Nanobody substitutions against a Bacillaceae globin

The target is a globin from Bacillaceae: MFDETKSPYYLLGEKQGIEKLVTTFYSLVSKDPLLSPLFPDDLTETAYKQTRFLSQFFGGPPLYTEEFGHPMLRARHMPFPITNTHAKAWINCMERAMTIQKLEPELQEFLLSRLKMTAYHMVNTNEDSERGENADTV

The starting nanobody, numbered sequentially along its chain: QLQLVESGGGLVQAGGSLRLSCTASGSVNAIGWFRQGPGKEREFVAYILVKVGSMYYADSVKGRFTISRDNAKNTLYLQMNSLKSEDTAVYYCAAARTFLSSDSPVWGKGTRVTVSS

A model of the two together, with the target as the first chain:
């Protein structure tokens, strides 16, 4: 049963805890041959934005919206299709980062389930708009 | 501020060819082409991941369209061959600085392609 009085934001250690997770995550991404081509070589701005986004996504203050505007409007217009292979690689790197940060196993599983649903929804939405090549990999 | 300028649209007979260009004013990580036909939603056509040159195509254009990039000119091309009336659309260039950051893509104003039967 999920603790209704605490958001995942606070359970992760707030912005600072999420920043550590994001830093670890992008160190893994930079070494991943499937993911690294999707990101700039300098990940400073990427990590800054991701920390603010995940803080808000997990029930923290609206750090992303305050600086960059509402993420749902921007996500609705993300045009480039992603594949199930990319989504799996992304989830794998995030899972490994959570393990390195020693997140409590039940919290880790909950967070990953939420992130998997979002990542695969993005794949399905892009596939629907292009009638995708990606049906066999999920 | 990143800007994208498309060119190369026009009127062409079915079976013909056109080459579209898109010049970007700054660095991009993913850049590609989208199109919107009359009464339809905008749809993906093709894109390139700049760092590795990987290319992706919609099924409807695979084998007929070729995407390419001139790194020195920061210019993206779309060679469209064997054009069909279904290819009639406004073609938009779009670019993103990072893939999964929730950043808004940058869009060009579009260039019109009309394929007459």
């Amino acid at each position: 049963m999920f603790d209704e009085t605490k958001s995942p934001y606070y359970l992760l250690g707030e912005k600072q805890g999420i920043e550590k997770l994001v830093t670890t995550f992008y160190s893994l991404v930079s070494k991943d041959p499937l993911l690294s081509p999707l990101f700039p070589d300098d990940l400073t701005e990427t990590a800054y934005k991701q920390t603010r986004f995940l803080s808000q996504f997990f029930g923290g203050p609206p750090l992303y919206t305050e600086e960059f505007g509402h993420p749902m409007l921007r996500a609705r217009h993300m045009p480039f299709p992603i594949t199930n292979t990319h989504a799996k690689a992304w989830i794998n790197c995030m899972e490994r980062a959570m393990t390195i940060q020693k997140l409590e196993p039940e919290l880790q599983e909950f967070l990953l389930s939420r992130l998997k649903m979002t990542a695969y929804h993005m794949v399905n939405t892009n596939e629907d708009s292009e009638r995708g090549e990606n049906a066999d990999t999920v | 501020q990143l800007q994208l300028v498309e060119s190369g649209g026009g009127l062409v007979q079915a079976g013909g060819s056109l080459r579209l260009s898109c010049t970007a004013s700054g660095s991009v990580n993913a850049i590609g082409w989208f199109r919107q036909g009359p009464g339809k939603e905008r749809e993906f056509v093709a894109y390139i991941l700049v760092k590795v040159g990987s290319m992706y195509y919609a099924d409807s254009v695979k084998g007929r369209f070729t995407i390419s990039r001139d790194n020195a000119k920061n210019t993206l091309y779309l060679q469209m061959n064997s054009l069909k009336s279904e290819d009639t659309a406004v073609y938009y260039c779009a670019a993103a600085r990072t893939f999964l950051s929730s950043d808004s893509p940058v869009w060009g104003k579009g260039t019109r392609v009309t394929v007459s039967s």

Every structure here is a computed model of the complex, and every binding outcome is a prediction, not a measurement.

1. What does N29D+L100Q do to the starting design, our first parent? Binder Asn29, in CDR1, hydrogen-bonds to the backbone of target Pro37 and Leu38 and touches Phe39, while binder Leu100, in CDR3, rests against target Trp90. Prediction: binding is reduced. The model gives no reliable pose, but a charge and a polar amide plausibly suit these hydrophobic neighbors poorly.

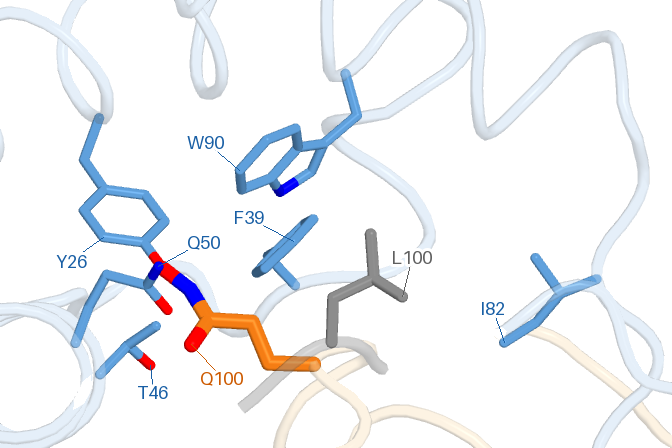
L100Q near target Phe39, Ile82 and Trp90, with the old side chain gray, the new one orange and target residues blue. Dashes in these pictures mark polar contacts in a single prediction; the text goes by what most predictions agree on, which may be fewer bonds.

2. How about Y47F, which removes a hydroxyl just before CDR2? Binder Tyr47 lies against target Phe80 and Pro81 and hydrogen-bonds to the Pro81 backbone. Prediction: binding is essentially unchanged, and the parent stays. The new contacts are uncertain, though the result suggests that the hydroxyl contributes little.

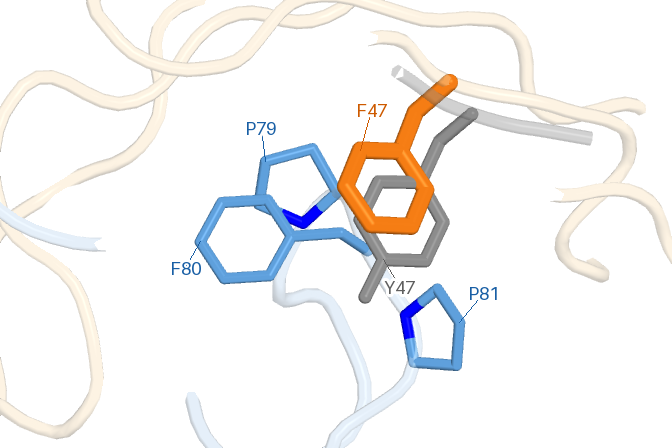
Y47F beside target Pro79, Phe80 and Pro81.

3. Binder Asp103, in CDR3, forms a salt bridge with target Lys49. What happens when D103Q takes its charge away? Prediction: the variant is about as likely to bind as the parent, which is retained. Glutamine cannot be placed with confidence. Perhaps the bridge is worth little, as is common when water competes for the charges.

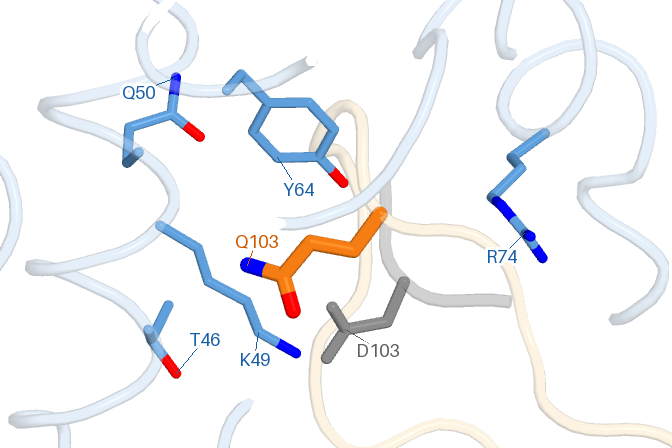
D103Q near target Lys49, Tyr64 and Arg74.

4. What follows from R97H+F99N, also in CDR3? Binder Arg97 makes a salt bridge with target Glu45. Binder Phe99 touches target Leu38 and Ile82 and shares a backbone hydrogen bond with Leu38. Prediction: the pair diminishes binding. No dependable pose emerges, and the cost could lie in the weakened charge, the lost phenyl ring or both.

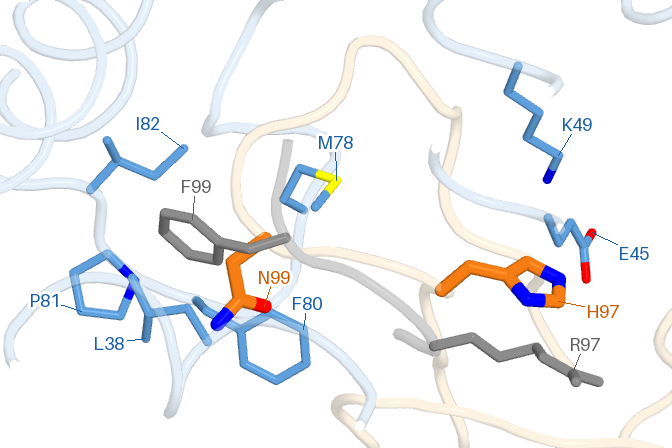
R97H+F99N near target Leu38, Glu45 and Ile82.

5. How does K51M+A96F+S102Y fare? Binder Lys51, in CDR2, forms a salt bridge with target Asp41, hydrogen-bonds to the backbone of Ser36 and Phe39, and touches Pro37. In CDR3, Ala96 meets target Phe80, and binder Ser102 has a backbone hydrogen bond with target Tyr64. Prediction: this variant binds worse. Its pose is unresolved, but methionine cannot replace lysine's polar bonds, and the added rings may crowd the interface.

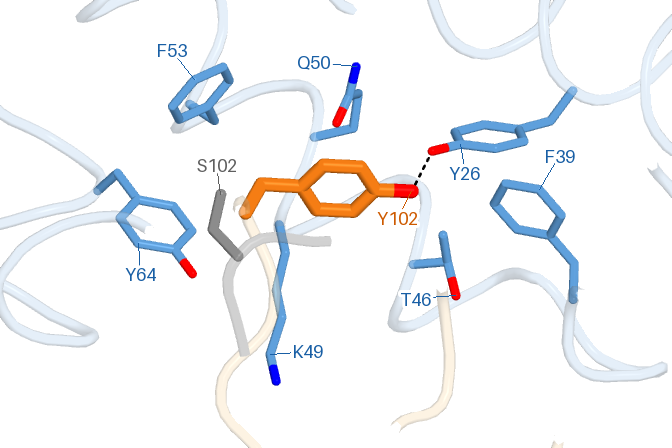
S102Y near target Gln50, Phe53 and Tyr64.

6. What would you expect of R97V+T98E+D103W? Binder Arg97 and Asp103 pair with target Glu45 and Lys49, while binder Thr98 only grazes target Leu38, Phe39, Pro40 and Thr46. Prediction: binding is reduced, with no trustworthy pose to explain it. Since the charge at 103 appears dispensable in round 3, suspicion falls on the missing arginine, the new glutamate or tryptophan's bulk.

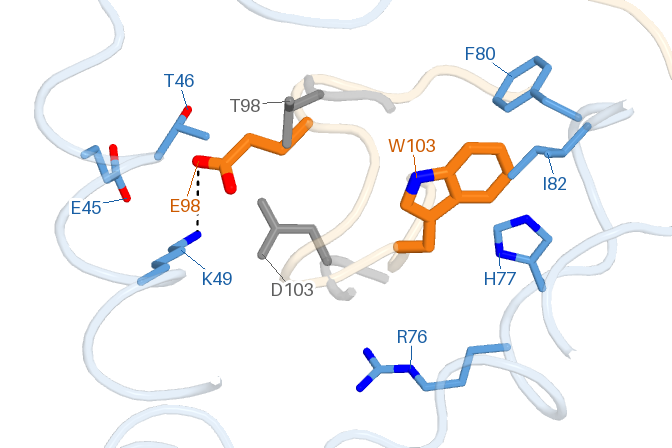
T98E+D103W near target Glu45, Thr46, Lys49 and Phe80.

7. And G32I+Y47F+K51I? Binder Gly32 is just within reach of target Phe80, binder Tyr47 covers target Phe80 and Pro81, and binder Lys51 bonds to target Ser36, Phe39 and Asp41. Prediction: the variant is less likely to bind, and its placement is uncertain. Y47F alone is neutral, so the likelier causes are the loss of lysine's charged tip and the extra volume at 32.

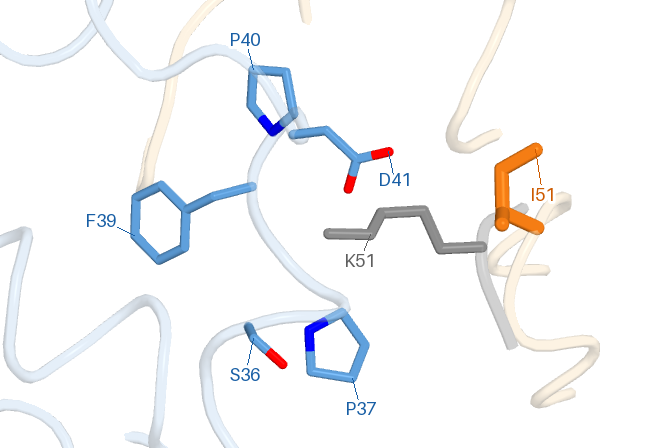
K51I, with the variant laid onto the parent's pose, near target Ser36, Phe39 and Asp41.

8. What if Y47I puts a branched aliphatic side chain where the binder's tyrosine meets target Phe80 and Pro81? Prediction: the substitution diminishes binding. There is no firm pose to inspect. Because phenylalanine is tolerated here, the inference is that a flat aromatic ring fits this surface in a way isoleucine cannot.

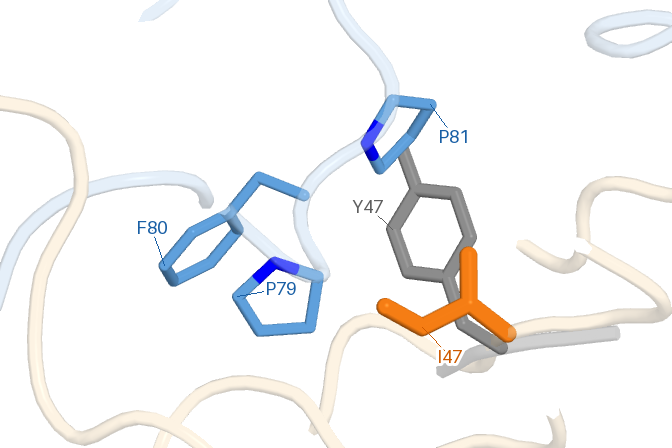
Y47I beside target Pro79, Phe80 and Pro81.

9. Where does N29T+A96G+L100F lead? Binder Asn29 bonds to the backbone of target Pro37 and Leu38, and binder Ala96 and Leu100 touch target Phe80 and Trp90, respectively. Prediction: binding is greatly improved, and this variant becomes the parent. Binder Phe100 settles among target Phe39, Ile82, His86, Ala87 and Trp90. Thr29 gives up the hydrogen bonds and lies against target Leu38 and Phe39, while Gly96 scarcely reaches target Phe80. Fuller occupation of a largely hydrophobic pocket by the ring is a plausible reason, though this round cannot apportion credit.

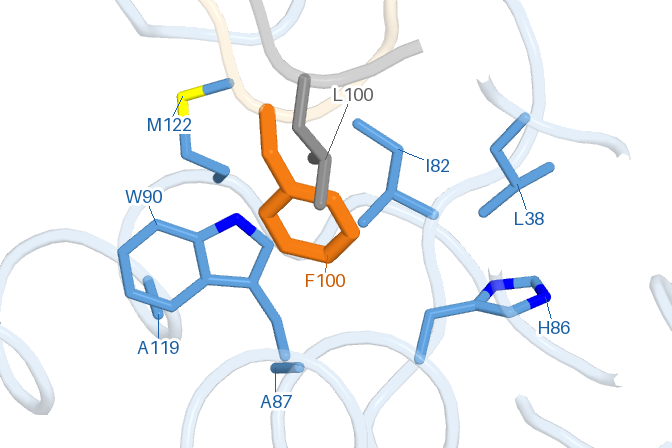
L100F among target Ile82, His86, Ala87 and Trp90.

10. What does K51N+F99I do to this parent? Binder Lys51 retains its bonds to target Ser36, Phe39 and Asp41, and binder Phe99 now contacts target Leu38, Met78, Phe80 and Ile82. Prediction: the variant binds far worse, and the model settles on no clear pose. Asparagine, short and uncharged, probably cannot sustain lysine's network, and isoleucine may cover less of the hydrophobic patch.

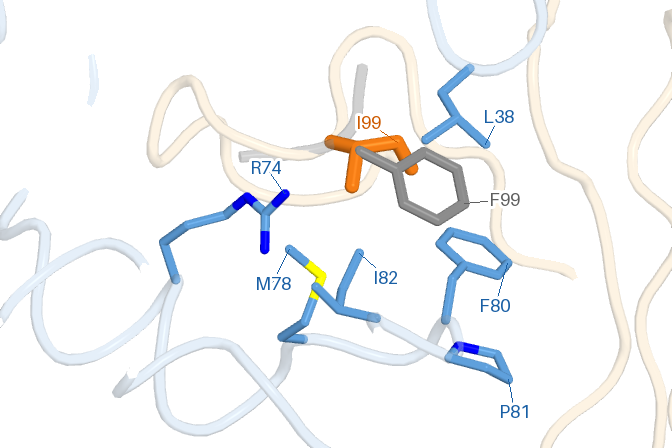
F99I near target Leu38, Met78, Phe80 and Ile82.

11. How would you judge T29M+V52N+M55W? Binder Thr29 touches target Leu38 and Phe39. In the binder's CDR2 region, Val52 meets target Pro37, and Met55 has no consistent partner. Prediction: binding is sharply reduced. The binder shifts, with Met29 against target Phe39 and Pro40, Asn52 against Pro37 and Trp55 against Gly132. Binder Phe34 and Phe100 lose touch with target Phe80 and Ile82, respectively, so the new contacts may come at the expense of the overall fit.

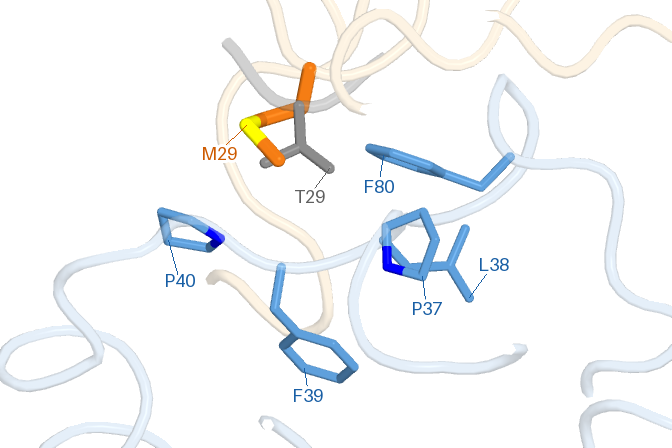
T29M near target Leu38, Phe39 and Pro40.

12. In the current parent, binder Thr98 touches target Phe39 and hydrogen-bonds to target Thr46. What comes of trimming it with T98A? Prediction: the substitution boosts binding and is carried forward. Ala98 keeps the Phe39 contact without the hydrogen bond. Binder Phe100 gains target Ala119, while binder Ser102 and Pro105 lose target Pro71 and His77. The smaller residue may let CDR3 seat more comfortably, although these mixed changes do not settle the reason.

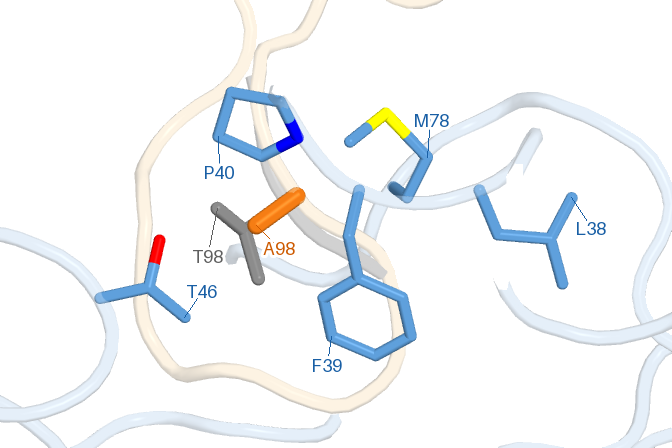
T98A near target Phe39 and Thr46.

13. What is the effect of G96A+S102M? Binder Gly96 makes only faint contact with target Met78 and Phe80, and binder Ser102 sits against target Tyr64. Prediction: the variant binds better and takes over as parent. The restored Ala96 presses on target Met78 and Phe80, Met102 reaches target Phe53, Tyr64, Pro71 and Met122, and binder Phe100 picks up target Phe39. Both substitutions add nonpolar surface against nonpolar partners, so either or both could be responsible.

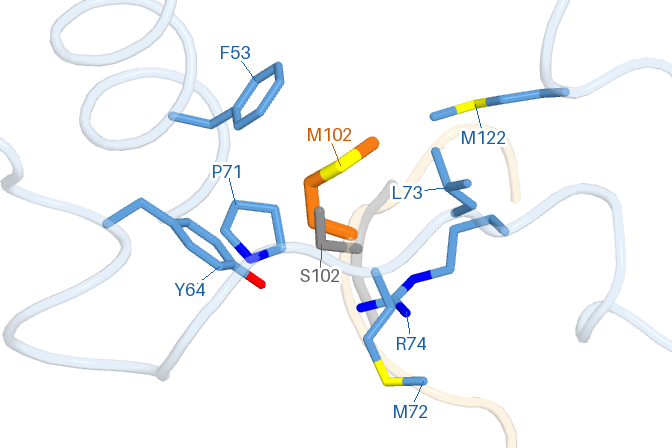
S102M among target Phe53, Tyr64, Pro71 and Met122.

14. What about G32K+K51R? Binder Gly32 lies at the edge of target Phe80, while binder Lys51 bonds to target Ser36, the Phe39 backbone and Asp41. Prediction: this variant is far less likely to bind. Without a reliable pose, two explanations remain open: arginine keeps the charge but may not fit lysine's site, and a long charged side chain at 32 may have no room.

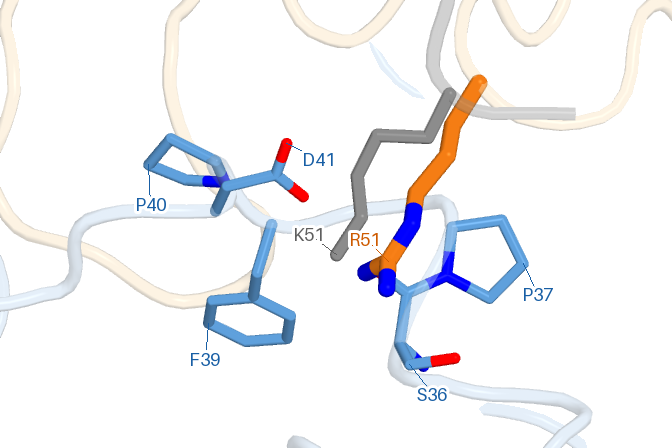
K51R near target Ser36, Phe39 and Asp41.

15. Binder Ile31, in CDR1, brushes target Phe80, and binder Leu49, in CDR2, rests on target Leu38. How does I31N+L49M compare? Prediction: binding is about the same, so the parent stands. Asn31 remains marginal, Met49 only skims target Pro37 and Leu38, and binder Phe100 loses target Phe39. The two substituted positions seem to bear little of the load.

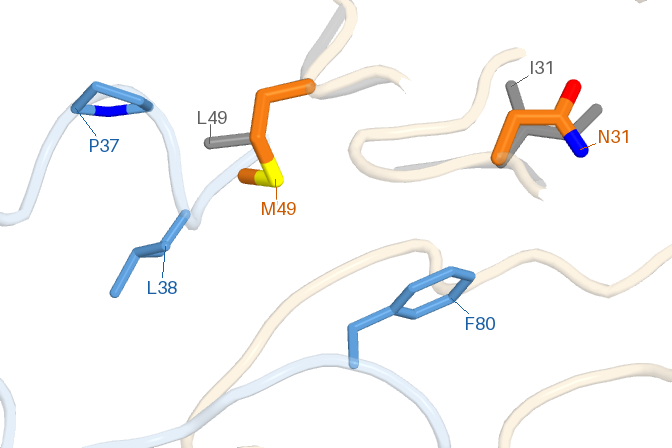
I31N+L49M near target Pro37, Leu38 and Phe80.

16. What happens when T29N returns asparagine to the place where binder Thr29 contacts target Leu38 and Phe39? Prediction: binding is reduced. Asn29 recovers a hydrogen bond to the backbone of target Pro37 but lacks threonine's packing. This single substitution suggests that close nonpolar contact is worth more here than that bond.

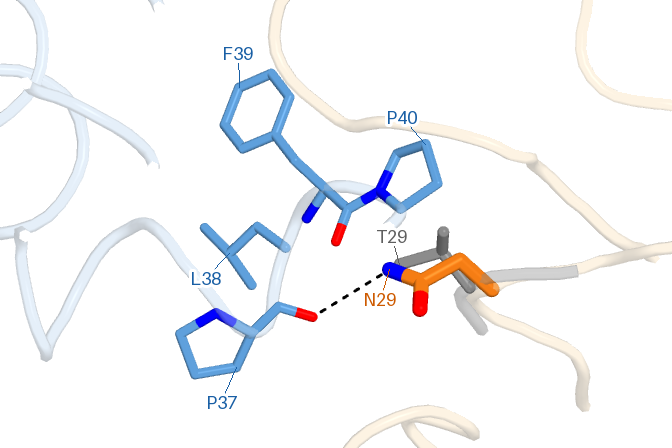
T29N beside target Pro37, Leu38 and Phe39.

17. How does the complex respond to G32L+F99V? Binder Gly32 hardly meets target Phe80, while binder Phe99 contacts target Leu38, Phe80 and Ile82 and bonds to the Leu38 backbone. Prediction: the pair strongly diminishes binding. Val99 keeps the same partners, and Leu32 meets target Pro79 and Phe80 as binder Phe34 loses Phe80. The contacts alone do not explain so large a drop, but leucine may displace the Phe34 ring, and valine may underfill its site.

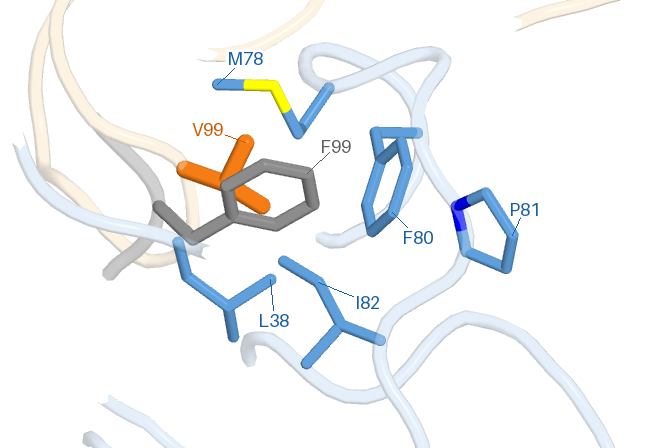
F99V near target Leu38, Phe80 and Ile82.

18. What do you make of F100M+M102Q? Binder Phe100 is surrounded by target Phe39, Ile82, His86, Ala87, Trp90 and Met122, and binder Met102 by target Phe53, Tyr64, Pro71 and Met122. Prediction: the variant binds much worse. The pose moves, leaving Met100 against target Trp90, Thr118, Ala119 and Met122, away from the ring's other partners, while Gln102 loses target Met122. Removing the ring and adding an amide to a hydrophobic patch could both contribute.

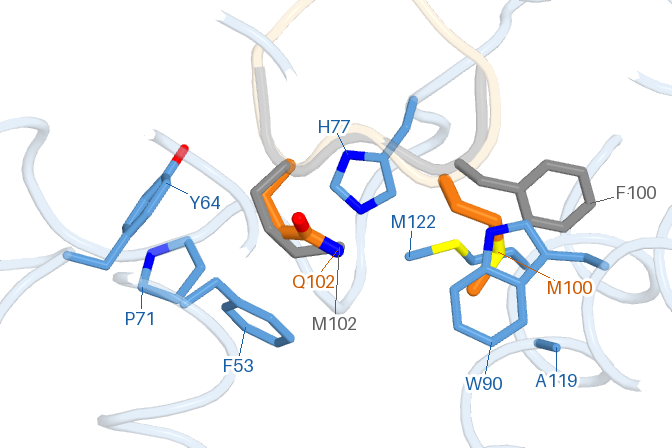
F100M+M102Q near target Phe53, Tyr64, Trp90 and Met122.

The best design in the series is the parent from round 13, which carries N29T+T98A+L100F+S102M and is predicted to bind far better than the start: QLQLVESGGGLVQAGGSLRLSCTASGSVTAIGWFRQGPGKEREFVAYILVKVGSMYYADSVKGRFTISRDNAKNTLYLQMNSLKSEDTAVYYCAAARAFFSMDSPVWGKGTRVTVSS

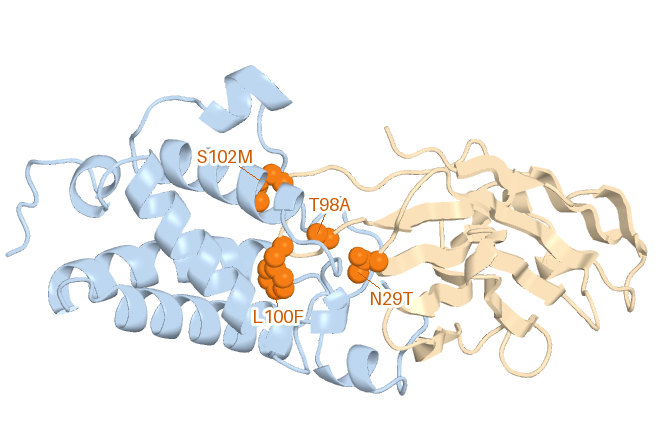
The whole final complex, with the target pale blue, the binder pale orange and the side chains that differ from the start as orange spheres.

What, then, does this globin want from a binder? The predictions favor a hydrophobic CDR3, with Phe99 against target Leu38, Phe80 and Ile82, Phe100 in the pocket by target Trp90, and Met102 among target Phe53, Tyr64, Pro71 and Met122. Small alanines accompany them at 96 and 98. Of these choices, only Ala98 is tested alone.

Elsewhere on the binder, the predictions favor threonine over asparagine at 29, facing target Leu38 and Phe39, and an aromatic ring at 47, over target Phe80 and Pro81. They also favor keeping binder Lys51 as a polar anchor to target Ser36, Phe39 and Asp41. The binder's hydroxyl at 47 and charge at 103 appear optional, and positions 31 and 49 tolerate the pair tried.

The predictions disfavor variants that enlarge binder Gly32, replace Lys51, Arg97 or Phe99, or put glutamine at 100 or 102, although each of these warnings rests on combined substitutions. On this surface, the model tends to prefer well-fitted nonpolar contact to an extra hydrogen bond or sheer bulk.